The target was the hydrogenase maturation factor HypA from Aquifex aeolicus: MHEFSIVQSLLTLIEDYARENNAKSVTKVVVSIGVLSGVEPHLLEMAFNTFKEGTVAEKAELIMEIEKLKIKCMDCGKESEKEELNMLCPGCGSLNTQIISGQDMFLKSLELEVD

The starting binder was an antibody Fv: VH: EVQLVQSGAEVKKPGASVKVSCKASGYTFDYDFIHWVRQAPGQGLEWIGGIIPFDDLAKYRRKFQGRVTMTADTSTSTVYMELSSLRSEDTAVYYCTRQSFKNPERGFDYWGQGTLVTVSS VL: DVQVTQSPSSLSASVGDRVTITCRSSQSLTGYEGLQYLSWYLHKPGKAPQLLIYGASNRASGVPDRFSGSGSGTDFTLTISSLQPEDFATYYCLQTYGAPDTFGQGTKVEIK

A model of the two together, with the target as the first chain:
Amino acid sequence: MHEFSIVQSLLTLIEDYARENNAKSVTKVVVSIGVLSGVEPHLLEMAFNTFKEGTVAEKAELIMEIEKLKIKCMDCGKESEKEELNMLCPGCGSLNTQIISGQDMFLKSLELEVD
Amino acid sequence: EVQLVQSGAEVKKPGASVKVSCKASGYTFDYDFIHWVRQAPGQGLEWIGGIIPFDDLAKYRRKFQGRVTMTADTSTSTVYMELSSLRSEDTAVYYCTRQSFKNPERGFDYWGQGTLVTVSS
Amino acid sequence: DVQVTQSPSSLSASVGDRVTITCRSSQSLTGYEGLQYLSWYLHKPGKAPQLLIYGASNRASGVPDRFSGSGSGTDFTLTISSLQPEDFATYYCLQTYGAPDTFGQGTKVEIK
């Protein structure tokens, strides 16, 4: 995935939110980046800082929160944060598990400056 | 071996435009930044703008916004910088230079040889 | 815009001298995982600028050991441990943390 395309979509979303809330500027942008999302934080940061100029977010601080892989075992019910990026339940060894977090990148919150 | 080769010197009158080319070789052209930097006589280095060739995405320093256009031709691995409405203070040596996208903290690592643009009546 | 200010604007030195040039940024240049978006360049008339130091402290390929960089955040230093005849030039710092990219005003190192 090309981090420039992600930043362009993110800035469009930010501008839409700012317009809907009559904001003068955006001061903070918080994103969640899953370890399995394929997004590289340092590249996202560089792209954001390059292309935020001239937008409502030009003075915004980007906060990147890394989301660890978290699974729920459907056999034993345990929820586990995984250091190794595999789907094994550390409690019972089952492969019948579902991802709870760590798969996506998303806009978590904005701080806006309004009139 | 990374090389950036620029077009030759230009002499222009005030109000004209100039288009400087920068041909890249020795690396994957499409995704790394190409920046343009100039130095007027007796002055320091001044960043003009930069472009990502694959997407034709450019950012310009505000003072040049509206007068500068950067474009890329990926089929020839060449970037162009066009500066319009030339003034005598635009007399400078213009450089193209590369910045790695994957390692942007590495700064401007390869430079073209420079192109002298002289604006005189 | 991020401003970077060099000190001194010029200096006179002899071959063999230790030279120190500073660069101060108006805001932090520290990025993700501590990456420093500050680089140093040497520029001689009639030649293209040459990258000396990137990431505040890493020597670029082919740059002699006498060149070193240090600092983080807002305060950065270029040191030439023993000045050589080929080192008489103008030196620039550059921030690339965000657009617009900005150079310091330059430090001219002249022969005494």
């Amino acid at each position: 995935m090309h981090e420039f395309s992600i930043v362009q979509s993110l800035l469009t979303l930010i501008e839409d939110y700012a317009r809907e809330n009559n904001a003068k500027s955006v001061t903070k942008v918080v994103v969640s980046i899953g370890v399995l999302s394929g997004v590289e934080p340092h590249l996202l940061e560089m792209a954001f800082n390059t292309f935020k100029e001239g937008t409502v977010a030009e003075k915004a601080e980007l906060i990147m929160e890394i989301e660890k892989l978290k699974i729920k075992c459907m056999d034993c019910g345990k929820e586990s944060e995984k250091e190794e990026l595999n789907m094994l339940c550390p409690g019972c060894g089952s492969l019948n598990t579902q991802i709870i977090s760590g798969q996506d990148m998303f806009l978590k919150s904005l701080e806006l400056e309004v009139d | 071996e990374v090389q950036l080769v620029q077009s030759g010197a230009e002499v222009k009158k005030p109000g004209a435009s100039v288009k400087v080319s920068c041909k890249a070789s020795g690396y994957t052209f499409d995704y790394d930044f190409i920046h343009w930097v100039r130095q007027a006589p007796g002055q320091g280095l001044e960043w003009i703008g930069g472009i990502i060739p694959f997407d034709d995405l450019a950012k310009y320093r505000r003072k040049f916004q509206g007068r500068v256009t950067m474009t890329a031709d990926t089929s020839t691995s060449t970037v162009y910088m066009e500066l319009s409405s030339l003034r005598s203070e635009d007399t400078a040596v213009y450089y193209c230079t590369r910045q790695s996208f994957k390692n942007p903290e590495r700064g401007f690592d390869y430079w073209g040889q420079g192109t002298l643009v002289t604006v005189s009546s | 815009d991020v401003q970077v200010t060099q000190s001194p604007s010029s200096l006179s030195a002899s071959v063999g001298d230790r030279v120190t040039i500073t660069c101060r940024s108006s805001q932090s240049l520290t990025g993700y995982e501590g990456l420093q978006y500050l680089s140093w360049y040497l520029h001689k008339p009639g030649k293209a600028p040459q990258l000396l130091i990137y990431g505040a402290s890493n020597r670029a390929s082919g740059v002699p050991d006498r060149f070193s960089g240090s600092g983080s955040g807002t305060d950065f230093t270029l040191t030439i441990s023993s000045l050589q005849p080929e080192d008489f030039a103008t030196y620039y710092c550059l921030q690339t943390y965000g657009a617009p990219d900005t150079f310091g005003q330059g430090t001219k190192v002249e022969i005494k």

The site was mostly helical. It combined a hydrophobic patch (target F4, L43, M46 and F51) with polar residues such as H42, E45, N49 and T50, plus E53 in a loop. Antibody residues are labelled heavy-chain or light-chain and numbered sequentially along each chain. All structures and binding effects here were computed, not measured, so they may be mistaken.

## Mutant 1: heavy-chain K59Y

Heavy-chain K59, in CDR-H2, lay against target F51 and held E53 through both a salt bridge and a hydrogen bond to its backbone. With K59Y, predicted binding deteriorated versus the starting design, which remained the template (the best design so far).

The tyrosine found no lasting contact, and the salt bridge from heavy-chain R62 to target E53 disappeared too. A neutral ring was probably a poor substitute for a flexible, positive side chain beside that glutamate.

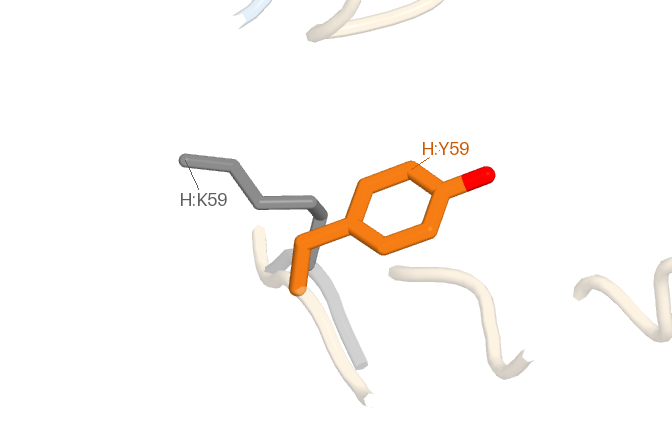
Heavy-chain K59Y with the old binder overlaid on the new pose; close-ups show the old side chain in gray, the new in orange and any target residues in blue. Throughout, dashed lines are the polar contacts of just the one model drawn; a bond that most other predictions lack is treated as absent in the text.

## Mutant 2: heavy-chain F101L

Heavy-chain F101, in CDR-H3, sat on target F4, L43 and M46. Introducing F101L gave an improvement in predicted binding, and this mutant became the template.

Leucine touched the same three residues. Light-chain E33 gained a hydrogen bond to target H42, while heavy-chain K102 lost its backbone bond there and heavy-chain F33 left target F4. The smaller hydrophobe may have fitted the patch more comfortably, though the contacts alone did not explain the gain.

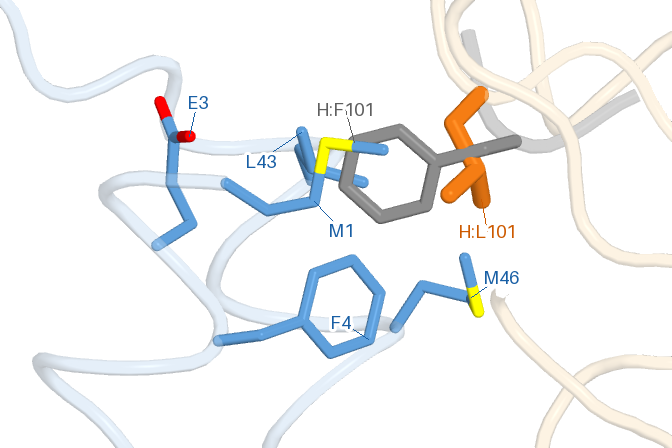
Heavy-chain F101L with target F4, L43 and M46.

## Mutant 3: heavy-chain D55F

Heavy-chain D55, in CDR-H2, rested against target M1 and hydrogen-bonded to its backbone. Engineered into the template, D55F loosened modelled binding and was dropped.

The phenylalanine touched target M1 and F4 but could not make the hydrogen bond. In this background, the added nonpolar contact apparently did not repay that loss.

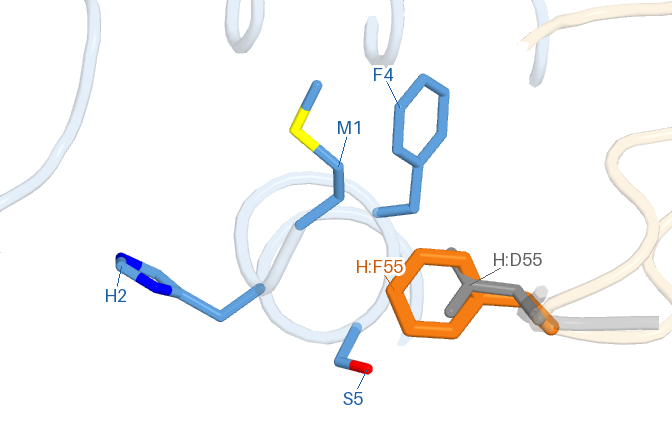
Heavy-chain D55F with target M1, H2, F4 and S5.

## Mutant 4: heavy-chain K59H

In the template, heavy-chain K59 contacted target T50 and F51 and still made both polar links to E53. The predicted consequence of K59H was slightly weakened binding, so lysine stayed.

Histidine kept all three neighbours and hydrogen-bonded to target E53 and the T50 backbone. However, neither this position nor heavy-chain R62 now formed a salt bridge with E53. A polar, mostly neutral ring seemed to replace much of what lysine did, short of its charge.

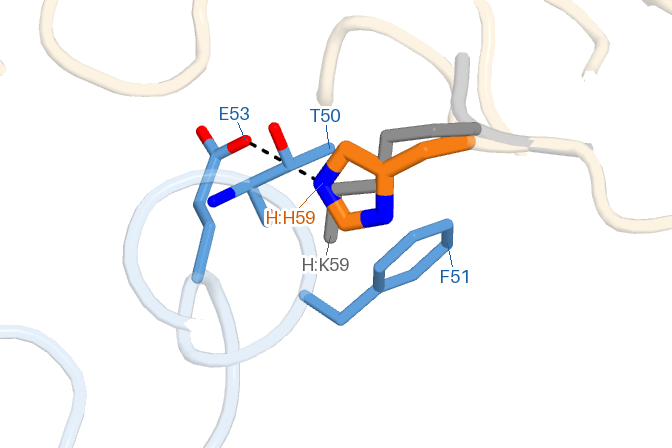
Heavy-chain K59H with target T50, F51 and E53.

## Mutant 5: heavy-chain Y31D

Heavy-chain Y31, in CDR-H1, leaned on target M1. Once Y31D was introduced, the antibody was predicted to be neither a tighter nor a weaker binder, and the template was unchanged.

Aspartate only grazed M1, suggesting that the ring's contact with the target's N-terminus had been worth little.

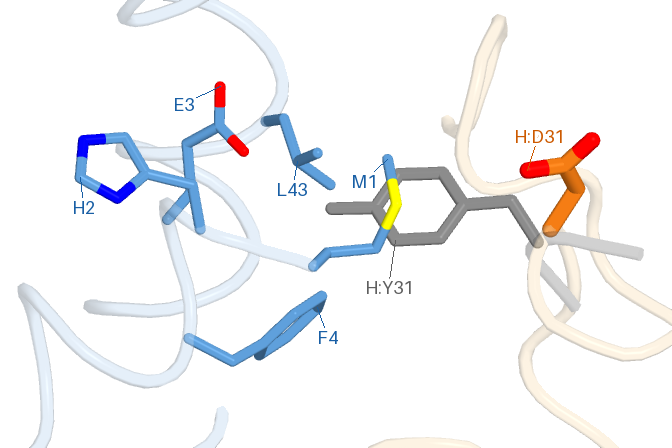
Heavy-chain Y31D with target M1 through F4 and L43.

## Mutant 6: light-chain E33L

Light-chain E33, in CDR-L1, touched target H42 and hydrogen-bonded to it. With E33L, computed binding held steady, and the mutation was not kept.

Leucine had no stable partner. Light-chain L35 also lost target H42 and light-chain Y32 lost I66, while heavy-chain P104 picked up H42. Either the hydrogen bond contributed little, as is common near solvent, or the rearrangement offset its loss.

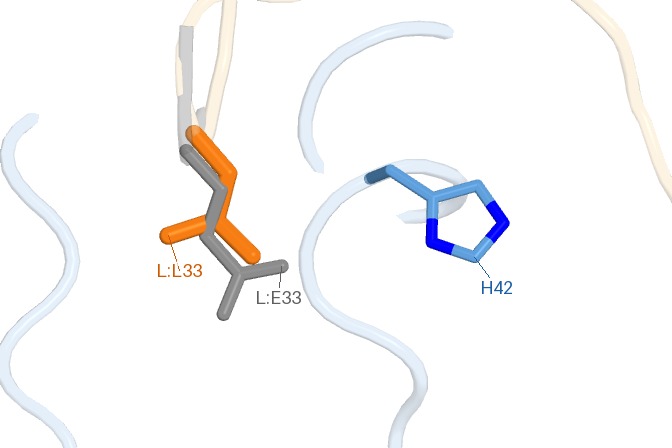
Light-chain E33L with target H42.

## Mutant 7: heavy-chain Y31D and D55F

Heavy-chain Y31 and D55 both contacted target M1, the aspartate also bonding to its backbone. Introducing Y31D and D55F together gave a slight decline in predicted binding, and neither was carried forward.

As in the single mutants, the new aspartate skimmed target M1 and the phenylalanine met M1 and F4. Heavy-chain K102 gained contact with M1, but heavy-chain F33 and L101 lost target M46 and L43, respectively. The single mutants pointed to D55F as the likelier cause of the decline.

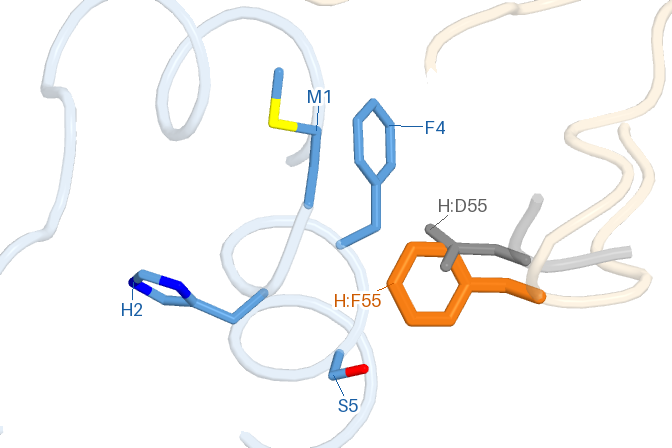
Heavy-chain D55F in the double mutant, with target M1, H2, F4 and S5.

## Mutant 8: light-chain Y32P

Light-chain Y32, in CDR-L1, spanned target P41 and H42 in a helix and M64 and I66 in a strand, while its backbone hydrogen-bonded to E45. Built into the template, Y32P was predicted to loosen binding drastically and was discarded.

The complex could not be modelled reliably, so there were no new contacts to read. Proline lacks both the aromatic ring and a backbone NH, and it restricts loop shape. Any of these could have mattered.

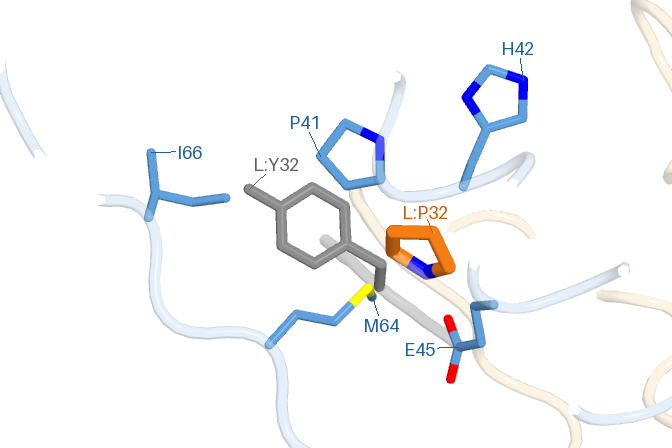
Light-chain Y32P with target P41, H42, E45, M64 and I66.

## Mutant 9: heavy-chain F54Y

Heavy-chain F54, in CDR-H2, had no persistent contact with the target. The computed consequence of F54Y was preserved binding, and phenylalanine was retained.

Tyrosine did not engage the target either, so its hydroxyl presumably had nothing to add. The salt bridge from heavy-chain R62 to target E53 vanished without evident cost, hinting that its loss alone did not explain the heavy-chain K59 results.

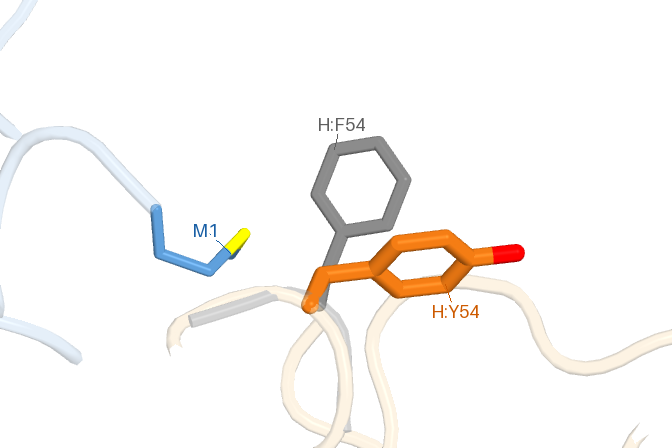
Heavy-chain F54Y with target M1.

## Mutant 10: light-chain A99T

Light-chain A99, in CDR-L3, nestled against target T50 and shared a backbone-to-backbone hydrogen bond with N49. Once A99T was introduced, the antibody became a far weaker binder in the prediction, so alanine stayed.

Threonine only brushed target N49, T50 and E53, and the backbone bond was gone. Heavy-chain F33 lost target T50, and heavy-chain I52 and K59 lost F51. New contacts elsewhere with target H42 and E45 did not compensate. The branched side chain probably prevented the two backbones from approaching closely.

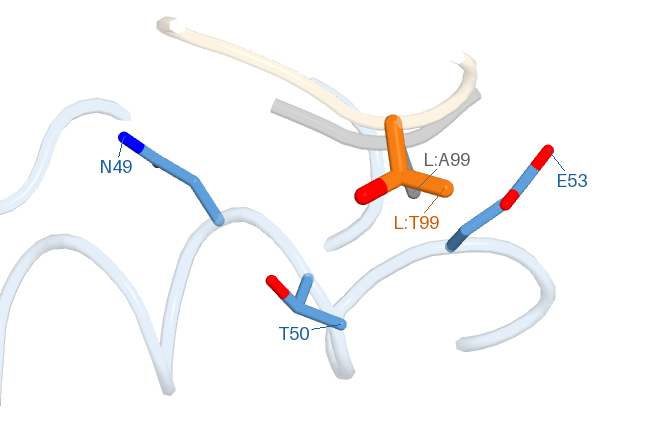
Light-chain A99T with target N49, T50 and E53.

## Mutant 11: light-chain Y97L

Light-chain Y97, also in CDR-L3, lay against target N49. With Y97L, modelled binding deteriorated, and the template stood.

Leucine made only glancing contact with target M46 and N49. Heavy-chain I52 and K59 again lost target F51, and the lysine's hydrogen bond moved from the E53 backbone to that of T50. The tyrosine ring may have helped seat the neighbouring heavy-chain loop as well as covering N49.

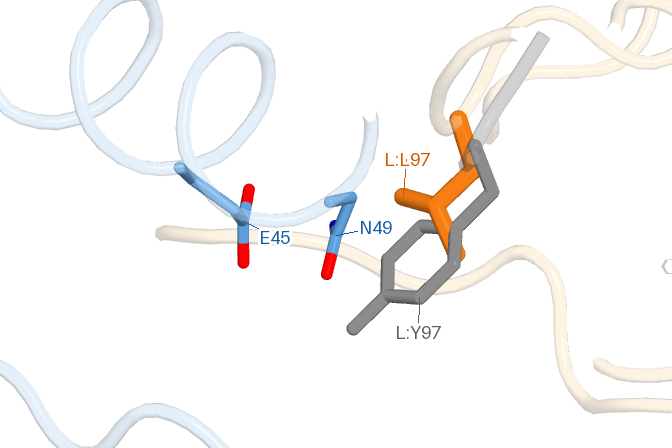
Light-chain Y97L with target E45 and N49.

## Mutant 12: light-chain G98L

Light-chain G98, between those two CDR-L3 positions, hardly reached target N49. Introducing G98L gave a slight improvement in predicted binding, and it joined heavy-chain F101L in the template.

Leucine settled against target N49. Next door, light-chain Y97 gained packing and a hydrogen bond with target E45, plus a backbone hydrogen bond to N49. The added side chain likely filled spare room and steadied the loop.

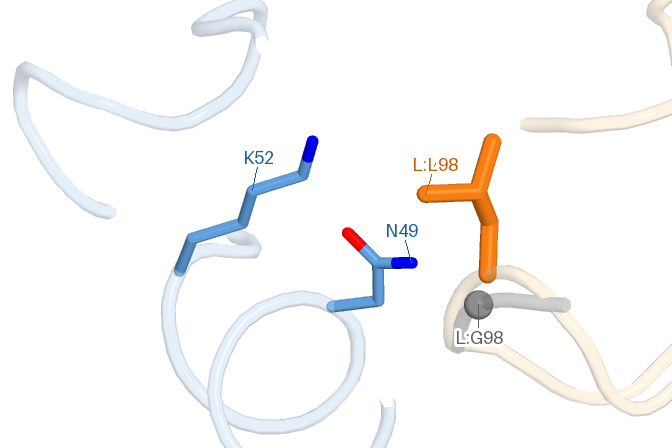
Light-chain G98L with target N49 and K52.

## Mutant 13: heavy-chain Y31L and light-chain E33V

In the updated template, heavy-chain Y31 touched target L43 and hydrogen-bonded to E3, while light-chain E33 hydrogen-bonded to target H42. Engineered in together, Y31L and E33V preserved computed binding and were not adopted.

Leucine contacted target M1 instead, and valine had no regular partner. Both hydrogen bonds went, although the heavy-chain K102 backbone regained one to target H42. As in the earlier single mutants, both positions appeared tolerant.

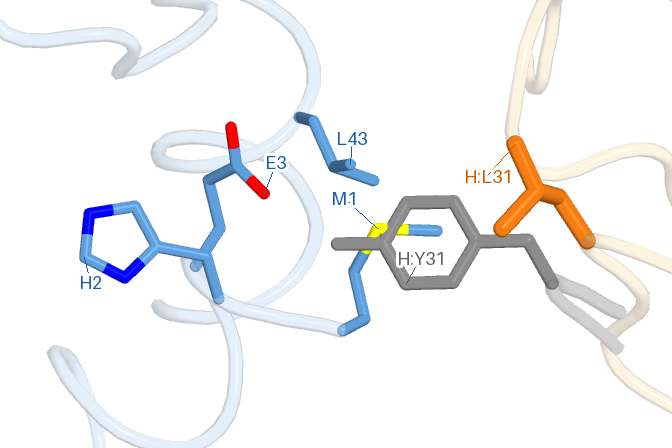
Heavy-chain Y31L with target M1, H2, E3 and L43.

## Mutant 14: heavy-chain P104L and light-chain D101R

Heavy-chain P104, in CDR-H3, touched target M46, whereas light-chain D101, in CDR-L3, made no sustained contact. The predicted consequence of P104L with D101R was slightly strengthened binding, and both entered the template.

The leucine covered target H42, L43 and M46, and the arginine hydrogen-bonded to T50. Meanwhile, heavy-chain L101 traded target M46 for M1, and light-chain A99 lost its backbone bond to N49. Both longer side chains plausibly helped by reaching further, but neither was tested alone, so the credit could not be assigned.

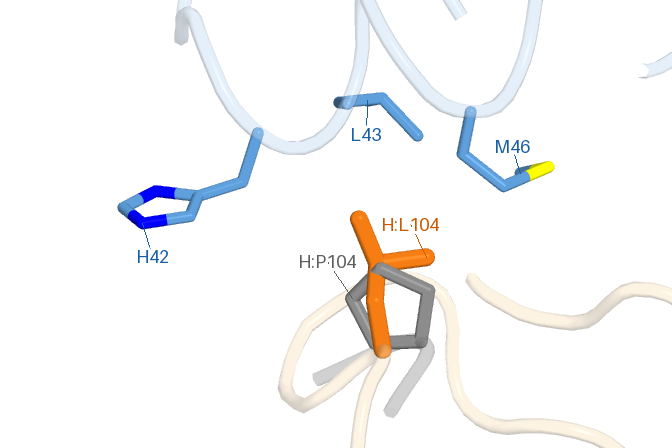
Heavy-chain P104L with target H42, L43 and M46.

## Mutant 15: heavy-chain D55F

Heavy-chain D55 now touched target F4 as well as M1, and still bonded to the M1 backbone. Once D55F was introduced here, the antibody was expected to bind neither more tightly nor more weakly, and aspartate stayed.

Phenylalanine again met target M1 and F4 without the hydrogen bond, while heavy-chain L57 lost target Q8 and heavy-chain L101 lost M1. The earlier penalty seemed to depend on the background, for reasons the contacts did not reveal.

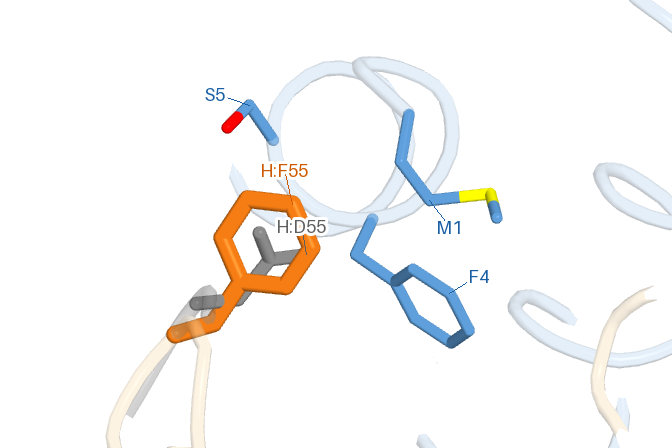
Heavy-chain D55F with target M1, F4 and S5.

## What the predictions favored

Mutant 14 was the best design overall, with far better predicted binding than the start. It carried heavy-chain F101L and P104L and light-chain G98L and D101R: VH: EVQLVQSGAEVKKPGASVKVSCKASGYTFDYDFIHWVRQAPGQGLEWIGGIIPFDDLAKYRRKFQGRVTMTADTSTSTVYMELSSLRSEDTAVYYCTRQSLKNLERGFDYWGQGTLVTVSS VL: DVQVTQSPSSLSASVGDRVTITCRSSQSLTGYEGLQYLSWYLHKPGKAPQLLIYGASNRASGVPDRFSGSGSGTDFTLTISSLQPEDFATYYCLQTYLAPRTFGQGTKVEIK

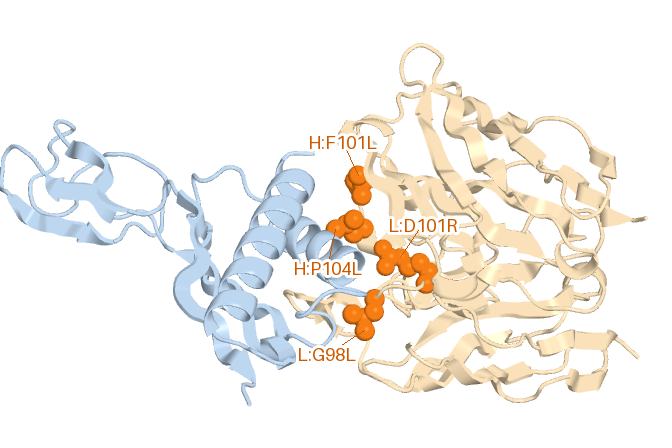
The whole final complex, with the target in pale blue, the binder in pale orange and side chains that differ from the start as orange spheres.

The predictions favored aliphatic side chains over the target patch around F4, L43 and M46: leucine at heavy-chain 101, and leucine at heavy-chain 104 when paired with a light-chain R101 reaching target T50. Beside target E53 they preferred a positive lysine at heavy-chain 59. Along target N49 and T50, they favored tyrosine, leucine and a small alanine at light-chain 97, 98 and 99, while light-chain Y32 bridged the target's helix and strand.

The main changes to avoid were proline at light-chain 32 and threonine at light-chain 99, followed by leucine at light-chain 97 and rings at heavy-chain 59. Phenylalanine at heavy-chain 55 never beat the hydrogen-bonding aspartate. Heavy-chain 31 and 54 and light-chain 33 tolerated the substitutions tried, with no predicted gain.